The target is a MarR family DNA-binding transcriptional regulator from Chitinophaga.

Target sequence: MKNSDISERLRINIASTVIRIHTAYRLRLLQVFMQAGIDITPDMYFVLKHLWAKDNGSRQQNLADKTGKDKASLTKLLENLEKRGLVNRKTDERDKRSKRVWLTTTGRKLKEKVYPLALSVVELTEQGVGHADLQQAQSILETVYNNIKR

Starting minibinder sequence: MSPEEWIKNFIEDMSSDDSPLAVEITKKVKDAFDKGASFSELIKIVEKFLEDHKNSPGYEGTTNAKEFLLKIQMLKERQQ

This is the structural model for those sequences.
Amino acid sequence: MKNSDISERLRINIASTVIRIHTAYRLRLLQVFMQAGIDITPDMYFVLKHLWAKDNGSRQQNLADKTGKDKASLTKLLENLEKRGLVNRKTDERDKRSKRVWLTTTGRKLKEKVYPLALSVVELTEQGVGHADLQQAQSILETVYNNIKR
Amino acid sequence: MSPEEWIKNFIEDMSSDDSPLAVEITKKVKDAFDKGASFSELIKIVEKFLEDHKNSPGYEGTTNAKEFLLKIQMLKERQQ
Repeated sequence: MKNSDISERLRINIASTVIRIHTAYRLRLLQVFMQAGIDITPDMYFVLKHLWAKDNGSRQQNLADKTGKDKASLTKLLENLEKRGLVNRKTDERDKRSKRVWLTTTGRKLKEKVYPLALSVVELTEQGVGHADLQQAQSILETVYNNIKR
Repeated sequence: MSPEEWIKNFIEDMSSDDSPLAVEITKKVKDAFDKGASFSELIKIVEKFLEDHKNSPGYEGTTNAKEFLLKIQMLKERQQ
């Protein structure tokens, strides 16, 4: 295998394609939020999505693990969400070194505005691709993820 | 909320990304903003940063720069 073939394979592969998709997805999310006058970042949306689903009141470390953020990065992001009145952090009664993250009333209500916008971005990503192909692609990407996760 | 307040809030939000290139561009943008840089000047700073790093397509630091650029361009369009 020539060095030029190795260089091309390292430049263009399934991992680099996923990175490009993720970057474009983040930009489109930011665009629809701004157009609707919603002042949240894509990273805030990803954390809020967990809280809106089933992780309201979970430990901050659990959110860090699920979002792939280190503790310092998540702490800063949560401070910015608190400044917006969307979440509160409270010391865990069972472990005083740990904090739990709760949606405020405003944070819970924000879901109703954000979900249609976020769905519109997902639908845009799926344009022109059949449902069976999307399911197969997702299955393939889960295999790829499982090959590299520990 | 004024356009300057929107930019200030976004700069604070960028600081939650501590990757080396994200830190670099956040500092450049914050320094220029604190000195009174116009939207056009901030756009040029970010465009130059992206051009300088365009041959490293996998580095994570360009994501916050691209998001900032989109935000300031959309805010500039609203001012017209």

All structures and outcomes here are computed predictions, not experimental measurements.

Problem: In the binder's first helix, E12 forms a salt bridge with target K83. Its neighbour D13 pairs with target R84, hydrogen bonds to N80 and rests against T41 and M44, close to the negatively charged D39. What do E12N and D13R do together?

Solution: The variant scores far below the starting design, which remains the running best. It has no reliable placement on the target. Removing two acids that face positive residues is a plausible cause, though the replacements cannot be judged separately.

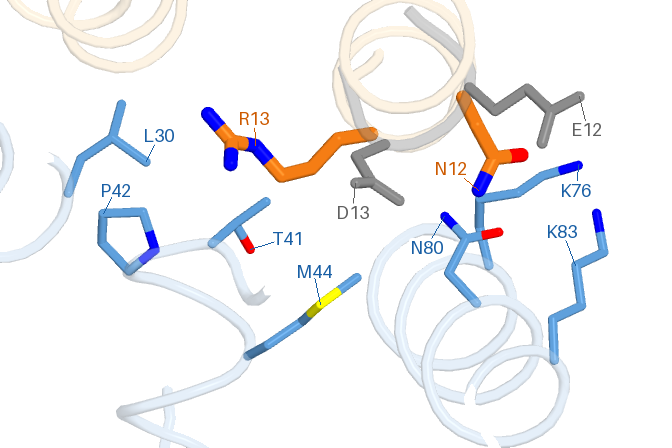
D13R and E12N laid onto the earlier pose near target T41, N80 and K83, with old side chains gray, new ones orange and target residues blue. These views use one predicted model apiece and draw its polar contacts as dashes; the text follows the consensus of the predictions, so the two can differ.

Problem: Binder E67, in helix 4, makes a salt bridge with target R26 and touches L27, L30 and P42. What happens when E67R reverses its charge?

Solution: Predicted binding is much weaker, and no dependable pose emerges. The likely trouble is that an attraction to target R26 becomes a repulsion between two arginines.

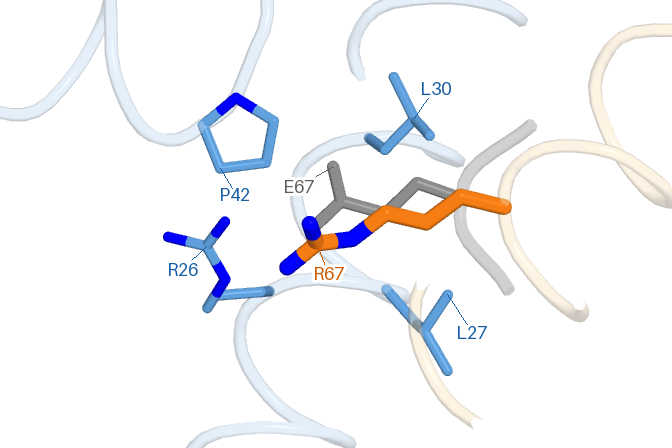
E67R beside target R26, L27, L30 and P42.

Problem: Binder D13 sits near both an opposite charge, target R84, and a like charge, target D39. How does trimming it with D13A work out?

Solution: The replacement is expected to reduce affinity. The binder's position becomes uncertain, which suggests that the aspartate's bonds to target N80 and R84 outweigh any repulsion from D39.

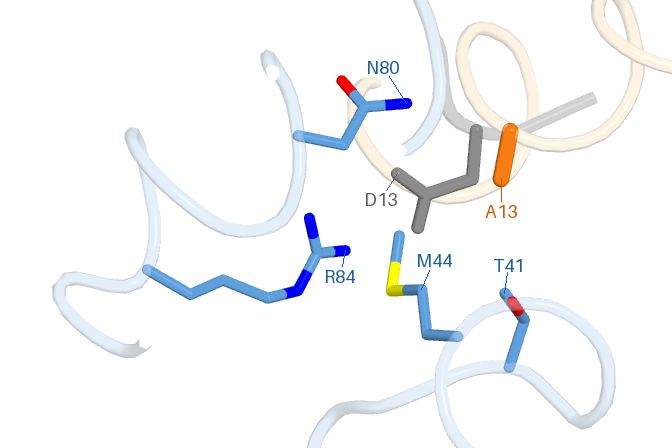
D13A among target T41, M44, N80 and R84.

Problem: N9, in binder helix 1, only grazes target D39 and R84. What does the longer, positive side chain of N9R do there?

Solution: This variant is predicted to bind much more tightly and becomes the running best, so N9R is carried forward. R9 forms a salt bridge with target D39 and lies against R84. The new charge pair probably outweighs the cost of bringing two arginines together, and it may also offset the repulsion between binder D13 and target D39.

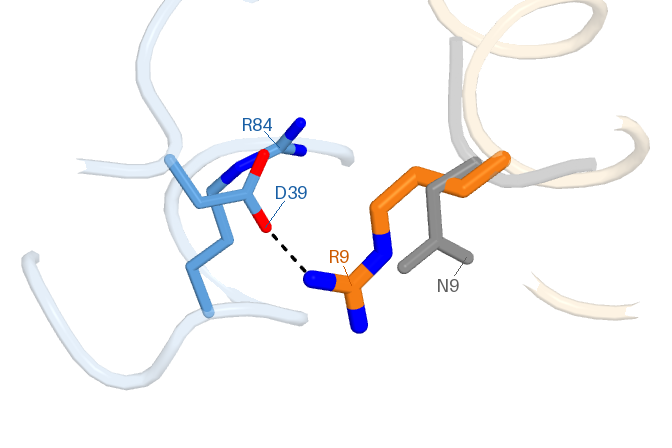
N9R with target D39 and R84.

Problem: In the running best, binder D13 pairs with target R84 and touches T41, while K71 in helix 4 leans on target L30 and M34. What follows from D13N with K71R?

Solution: The pair scores far below the running best, without a trustworthy pose. Asparagine has aspartate's shape but cannot form its salt bridge, an explanation consistent with D13A. K71R may contribute too.

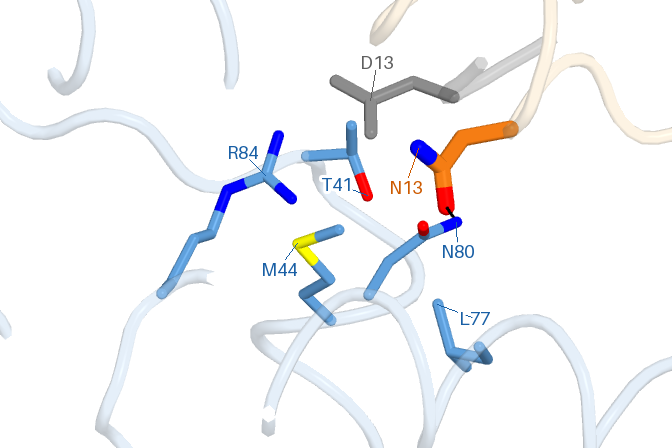
D13N near target T41, M44, N80 and R84.

Problem: Binder R9 bridges to target D39 and lies along R84, and M74 in helix 4 touches target M34. How do R9L and M74V fare?

Solution: Together they are expected to reduce affinity sharply. L9 still meets target R84 and V74 still meets M34, but the salt bridge is gone. Binder S16 and L70 also lose contact with target K76 and L27, respectively. The missing charge pair is the likeliest cause, though the smaller valine could share the blame.

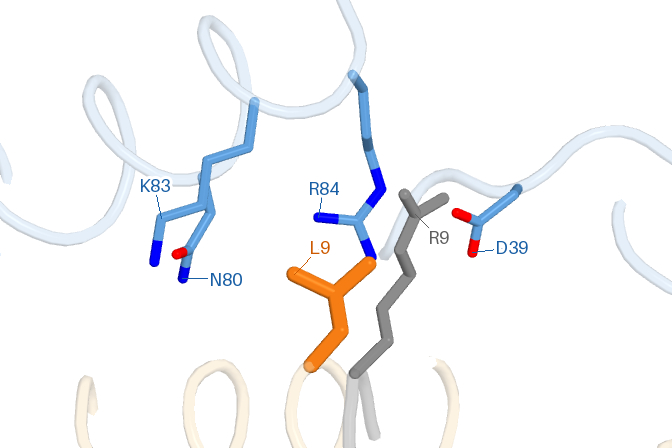
R9L beside target D39, N80, K83 and R84.

Problem: R78, in binder helix 4, just brushes target M34. What changes with an aromatic ring there, through R78Y?

Solution: The variant is predicted to bind more weakly. Y78 finds no lasting partner, although binder K71 gains a salt bridge with target D39 and binder L75 reaches target M34. These contacts do not readily explain the decline.

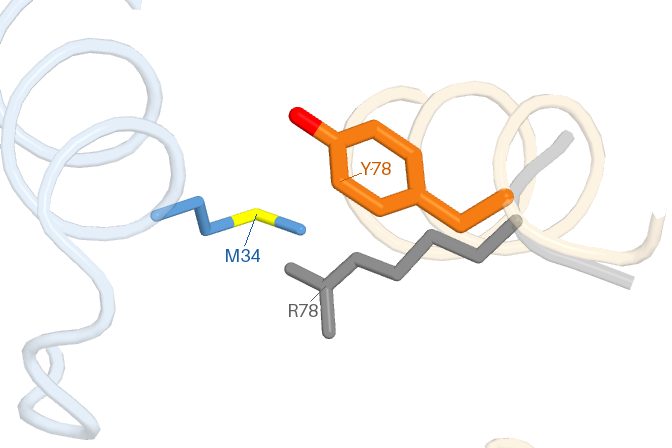
R78Y and target M34.

Problem: At the end of binder helix 1, S16 has a backbone hydrogen bond with target S73 and touches K76. In the following loop, D18 also bonds to target S73, close to the acidic D70. What do S16D and D18H bring?

Solution: They score well below the running best. D16 makes only glancing contact with target S73, K76 and L77, while H18 settles against target A72. Losing both hydrogen bonds to S73 probably costs more than relieving the repulsion gains.

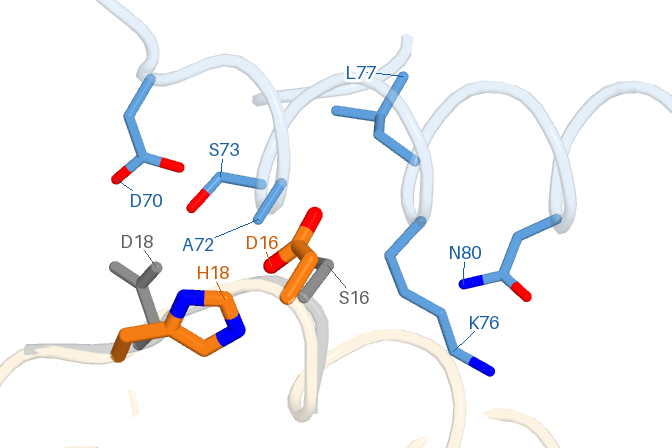
S16D and D18H near target D70, A72, S73 and K76.

Problem: Binder S16 contacts target S73 and K76, while binder E67 pairs with target R26 and touches L30 and P42. How does S16Y combined with E67V compare?

Solution: Modelled binding is weaker. Y16 keeps the backbone bond with target S73, adds a hydrogen bond to D43 and reaches L77. V67 touches target L27 but cannot pair with R26, and binder L70 loses target Q31. The losses in helix 4 may mask a useful tyrosine, but this variant cannot establish that.

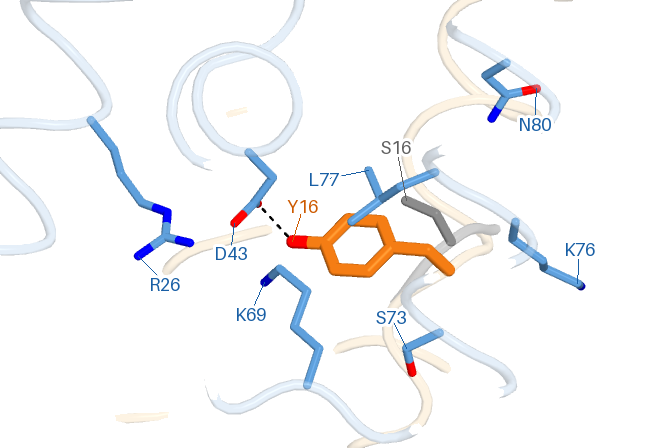
S16Y among target D43, S73, K76 and L77.

Problem: E67D keeps the binder's negative charge and shortens the side chain by one carbon. Does that matter where the glutamate meets target R26, L30 and P42?

Solution: A large drop in affinity is expected. D67 retains the salt bridge with target R26 and the contact with L30, but no longer reaches P42. Charge alone seems insufficient: the shorter acid may fit less snugly, or shift the helix to keep its partner.

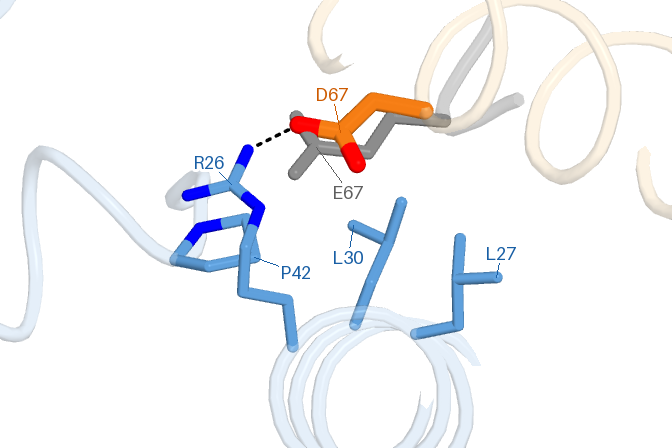
E67D with target R26, L27, L30 and P42.

Problem: S15 in binder helix 1 skims target K76, and binder E67 has its salt bridge with target R26. What results from adding an acid with S15D and a base with E67K?

Solution: The variant is predicted to bind far more weakly. D15 makes a backbone hydrogen bond with target K76. K67 touches target L27 and L30 but puts a positive charge beside R26. As with E67R, repulsion is a likely cause, while the separate effect of S15D is unknown.

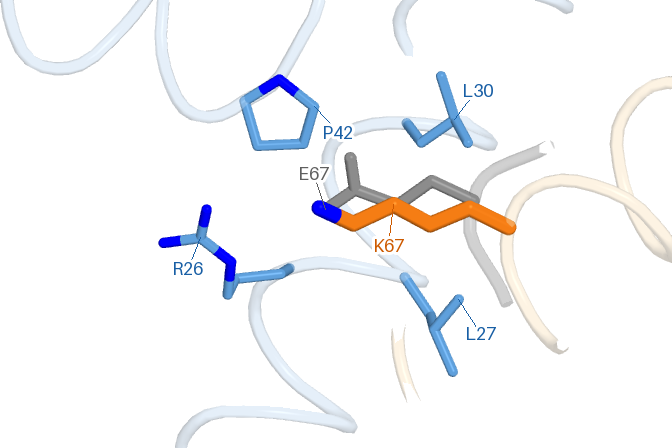
E67K facing target R26, L27 and L30.

Problem: L70, in binder helix 4, nestles against target L27, L30 and Q31. How does this largely hydrophobic patch respond to L70Y?

Solution: The replacement scores below the running best. Y70 keeps target L30 and Q31 but trades L27 for M34. A branched leucine may simply match this surface better than a long, flat ring.

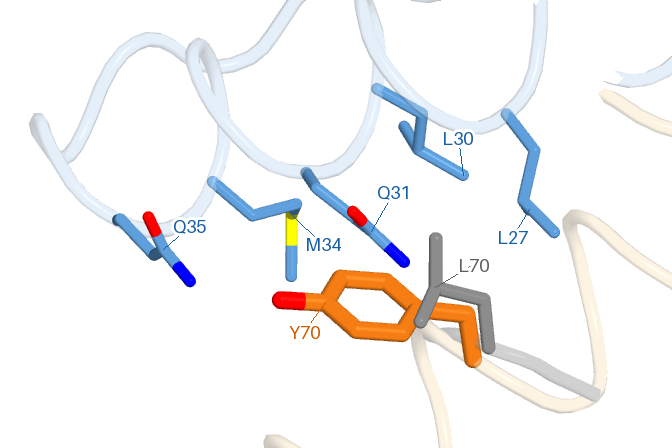
L70Y against target L27, L30, Q31 and M34.

Problem: Binder R78 has only a light contact with target M34. What does R78K, an exchange of one positive residue for another, do?

Solution: Predicted affinity is essentially unchanged, and the running best keeps R78. Lysine brushes target M34 just as lightly. Taken with R78Y, this hints that a flexible, positive side chain suits the position.

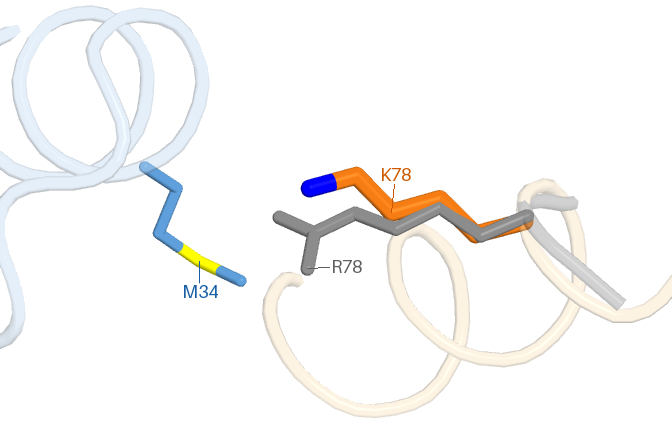
R78K next to target M34.

Problem: Binder S16 sits by target S73 and K76, and binder K71 lies across target L30 and M34. What happens when S16A and K71Y make both positions less polar?

Solution: The pair is expected to enhance affinity, and both replacements join N9R in the running best. A16 keeps the serine's contacts, including the backbone hydrogen bond, and adds target L77. Y71 covers target L30 and M34. Elsewhere, binder L75 meets target M34, and binder D17 comes near the like-charged target D43. Alanine favors helices and tyrosine offers a broad face to hydrophobic neighbours, so either or both could explain the gain.

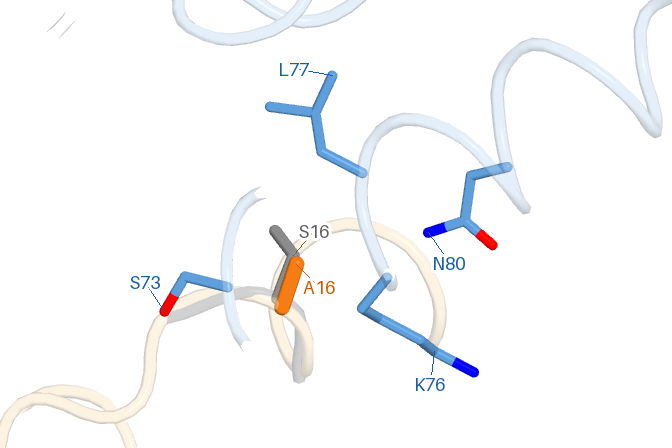
S16A with target S73, K76, L77 and N80.

Problem: Y59 lies in a binder loop and has no consistent contact with the target. What is the effect of Y59V?

Solution: The variant scores about level with the running best and is not kept. Valine does not engage the target either, which probably explains why the exchange matters so little.

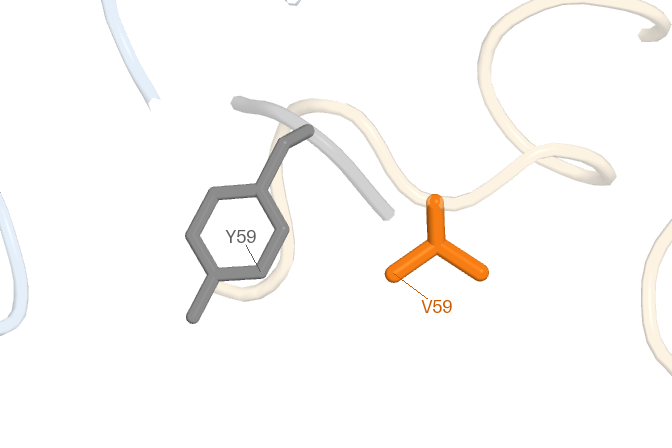
Y59V, with the old binder laid onto the new pose and no target residue close enough to draw.

Problem: Binder E12 now has a backbone hydrogen bond with target N80, and binder D18 bonds to target S73 near D70. What comes of replacing both acids, with E12K and D18T?

Solution: Weaker binding is predicted. T18 preserves the bond to target S73 without a charge beside D70, but K12 lies against the positive target K83. That repulsion looks like the more probable cause, although neither replacement is tested alone.

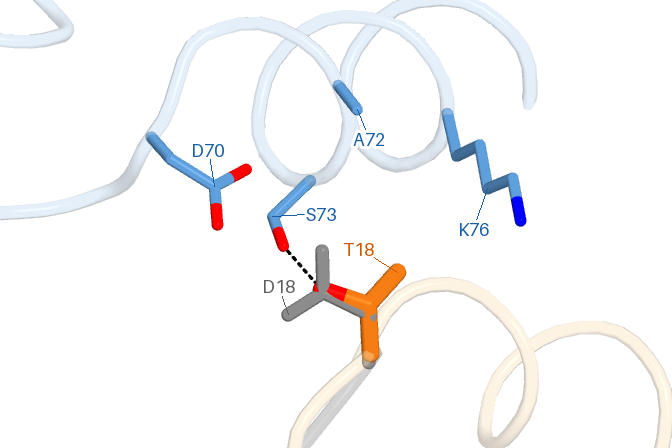
D18T near target D70, A72, S73 and K76.

Problem: Binder D13 engages target T41, M44, N80 and R84, while E60, in a binder loop, scarcely reaches target I19. How do D13E and E60D, which both preserve charge, turn out?

Solution: They score below the running best. E13 keeps target T41, M44 and N80 but loses the salt bridge with R84, and D60 has no stable contact. Binder W6 gains target I38, while binder A16 and D18 lose their links to target L77 and S73. The longer acid may nudge helix 1 out of place, though E60D cannot be ruled out.

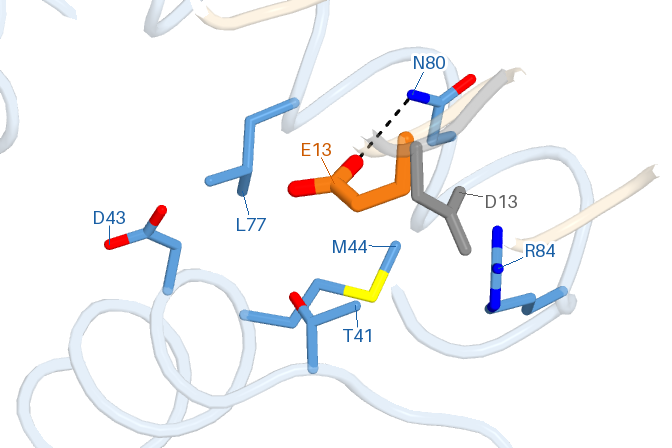
D13E among target T41, M44, N80 and R84.

Problem: Binder R9 pairs with target D39 while sitting beside the positive R84. What if R9D offers this mixed patch the opposite charge?

Solution: Affinity is expected to fall steeply. D9 forms salt bridges with target K83 and R84 and touches N80. However, binder D13 loses target R84 and M44, and binder A16 loses its backbone bond with target S73. The new acid appears to compete with D13 for R84 while giving up the link to target D39, so new salt bridges need not be a net gain.

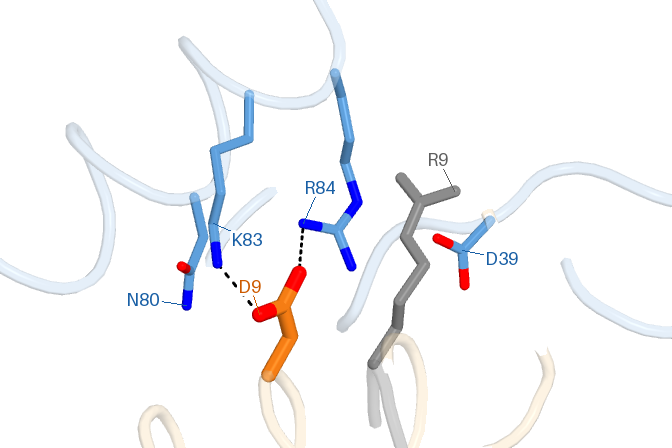
R9D with target D39, N80, K83 and R84.

Problem: K35, in binder helix 2, makes no persistent contact with the target. Does K35S alter anything?

Solution: Predicted binding stays about the same, and the running best keeps its lysine. S35 also stays clear of the target. Binder Y71 loses target L30 and binder L75 loses target M34, apparently at little cost.

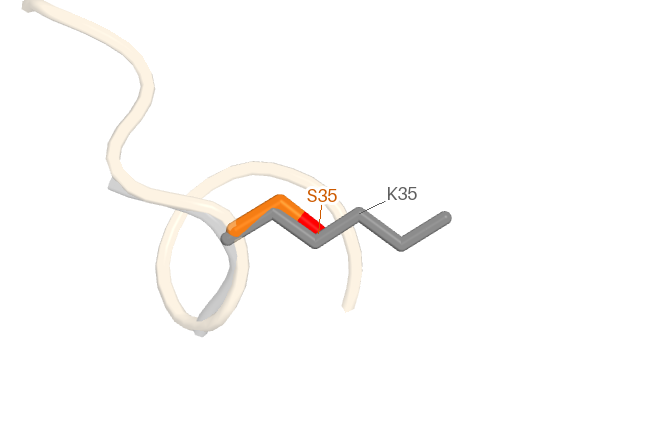
K35S, with no target residue near enough to be shown.

The best design overall carries N9R, S16A and K71Y, and is predicted to bind far more tightly than the starting design, with a confidently modelled interface.

Final sequence: MSPEEWIKRFIEDMSADDSPLAVEITKKVKDAFDKGASFSELIKIVEKFLEDHKNSPGYEGTTNAKEFLLYIQMLKERQQ

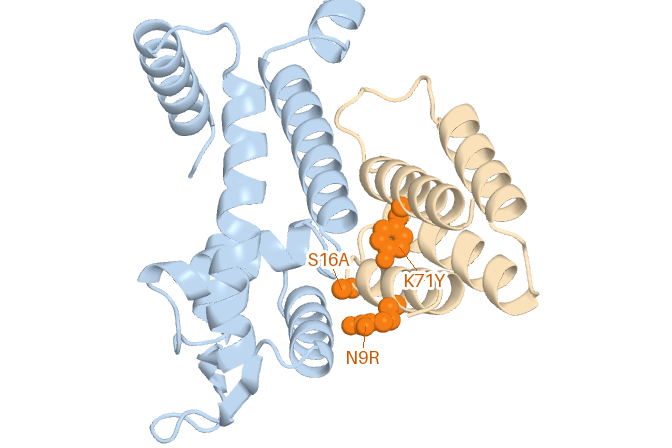
The final complex, with the target pale blue, the binder pale orange and the side chains that differ from the start as orange spheres.

The predictions favor a binder that meets this target with two helices. On helix 1, they favor arginine at position 9 to pair with target D39, the only replacement that helps when tested alone. Position 13 does best as aspartate, reaching target N80 and R84. A small residue at 16 fits against target S73, K76 and L77, with a hydrogen-bonding residue at loop position 18 alongside it.

On helix 4, the predictions favor glutamate at 67, with both the charge and the length to suit target R26. Leucine at 70 and tyrosine at 71, supported by binder F10, M74 and L75, cover the hydrophobic strip of target L27, L30 and M34. The evidence for A16 and Y71 applies only to the pair. Binder positions 35 and 59 tolerate the replacements tried, and 78 accepts arginine or lysine.

The predictions argue against a positive residue at binder position 67, an acid at 9, and tyrosine at 70 or 78. Less certainly, since they come from paired replacements, positive residues at 12 or 13 and an acid at 16 also look unfavorable. Even exchanging aspartate and glutamate calls for care, because this target's charged sites appear to select for reach as well as charge.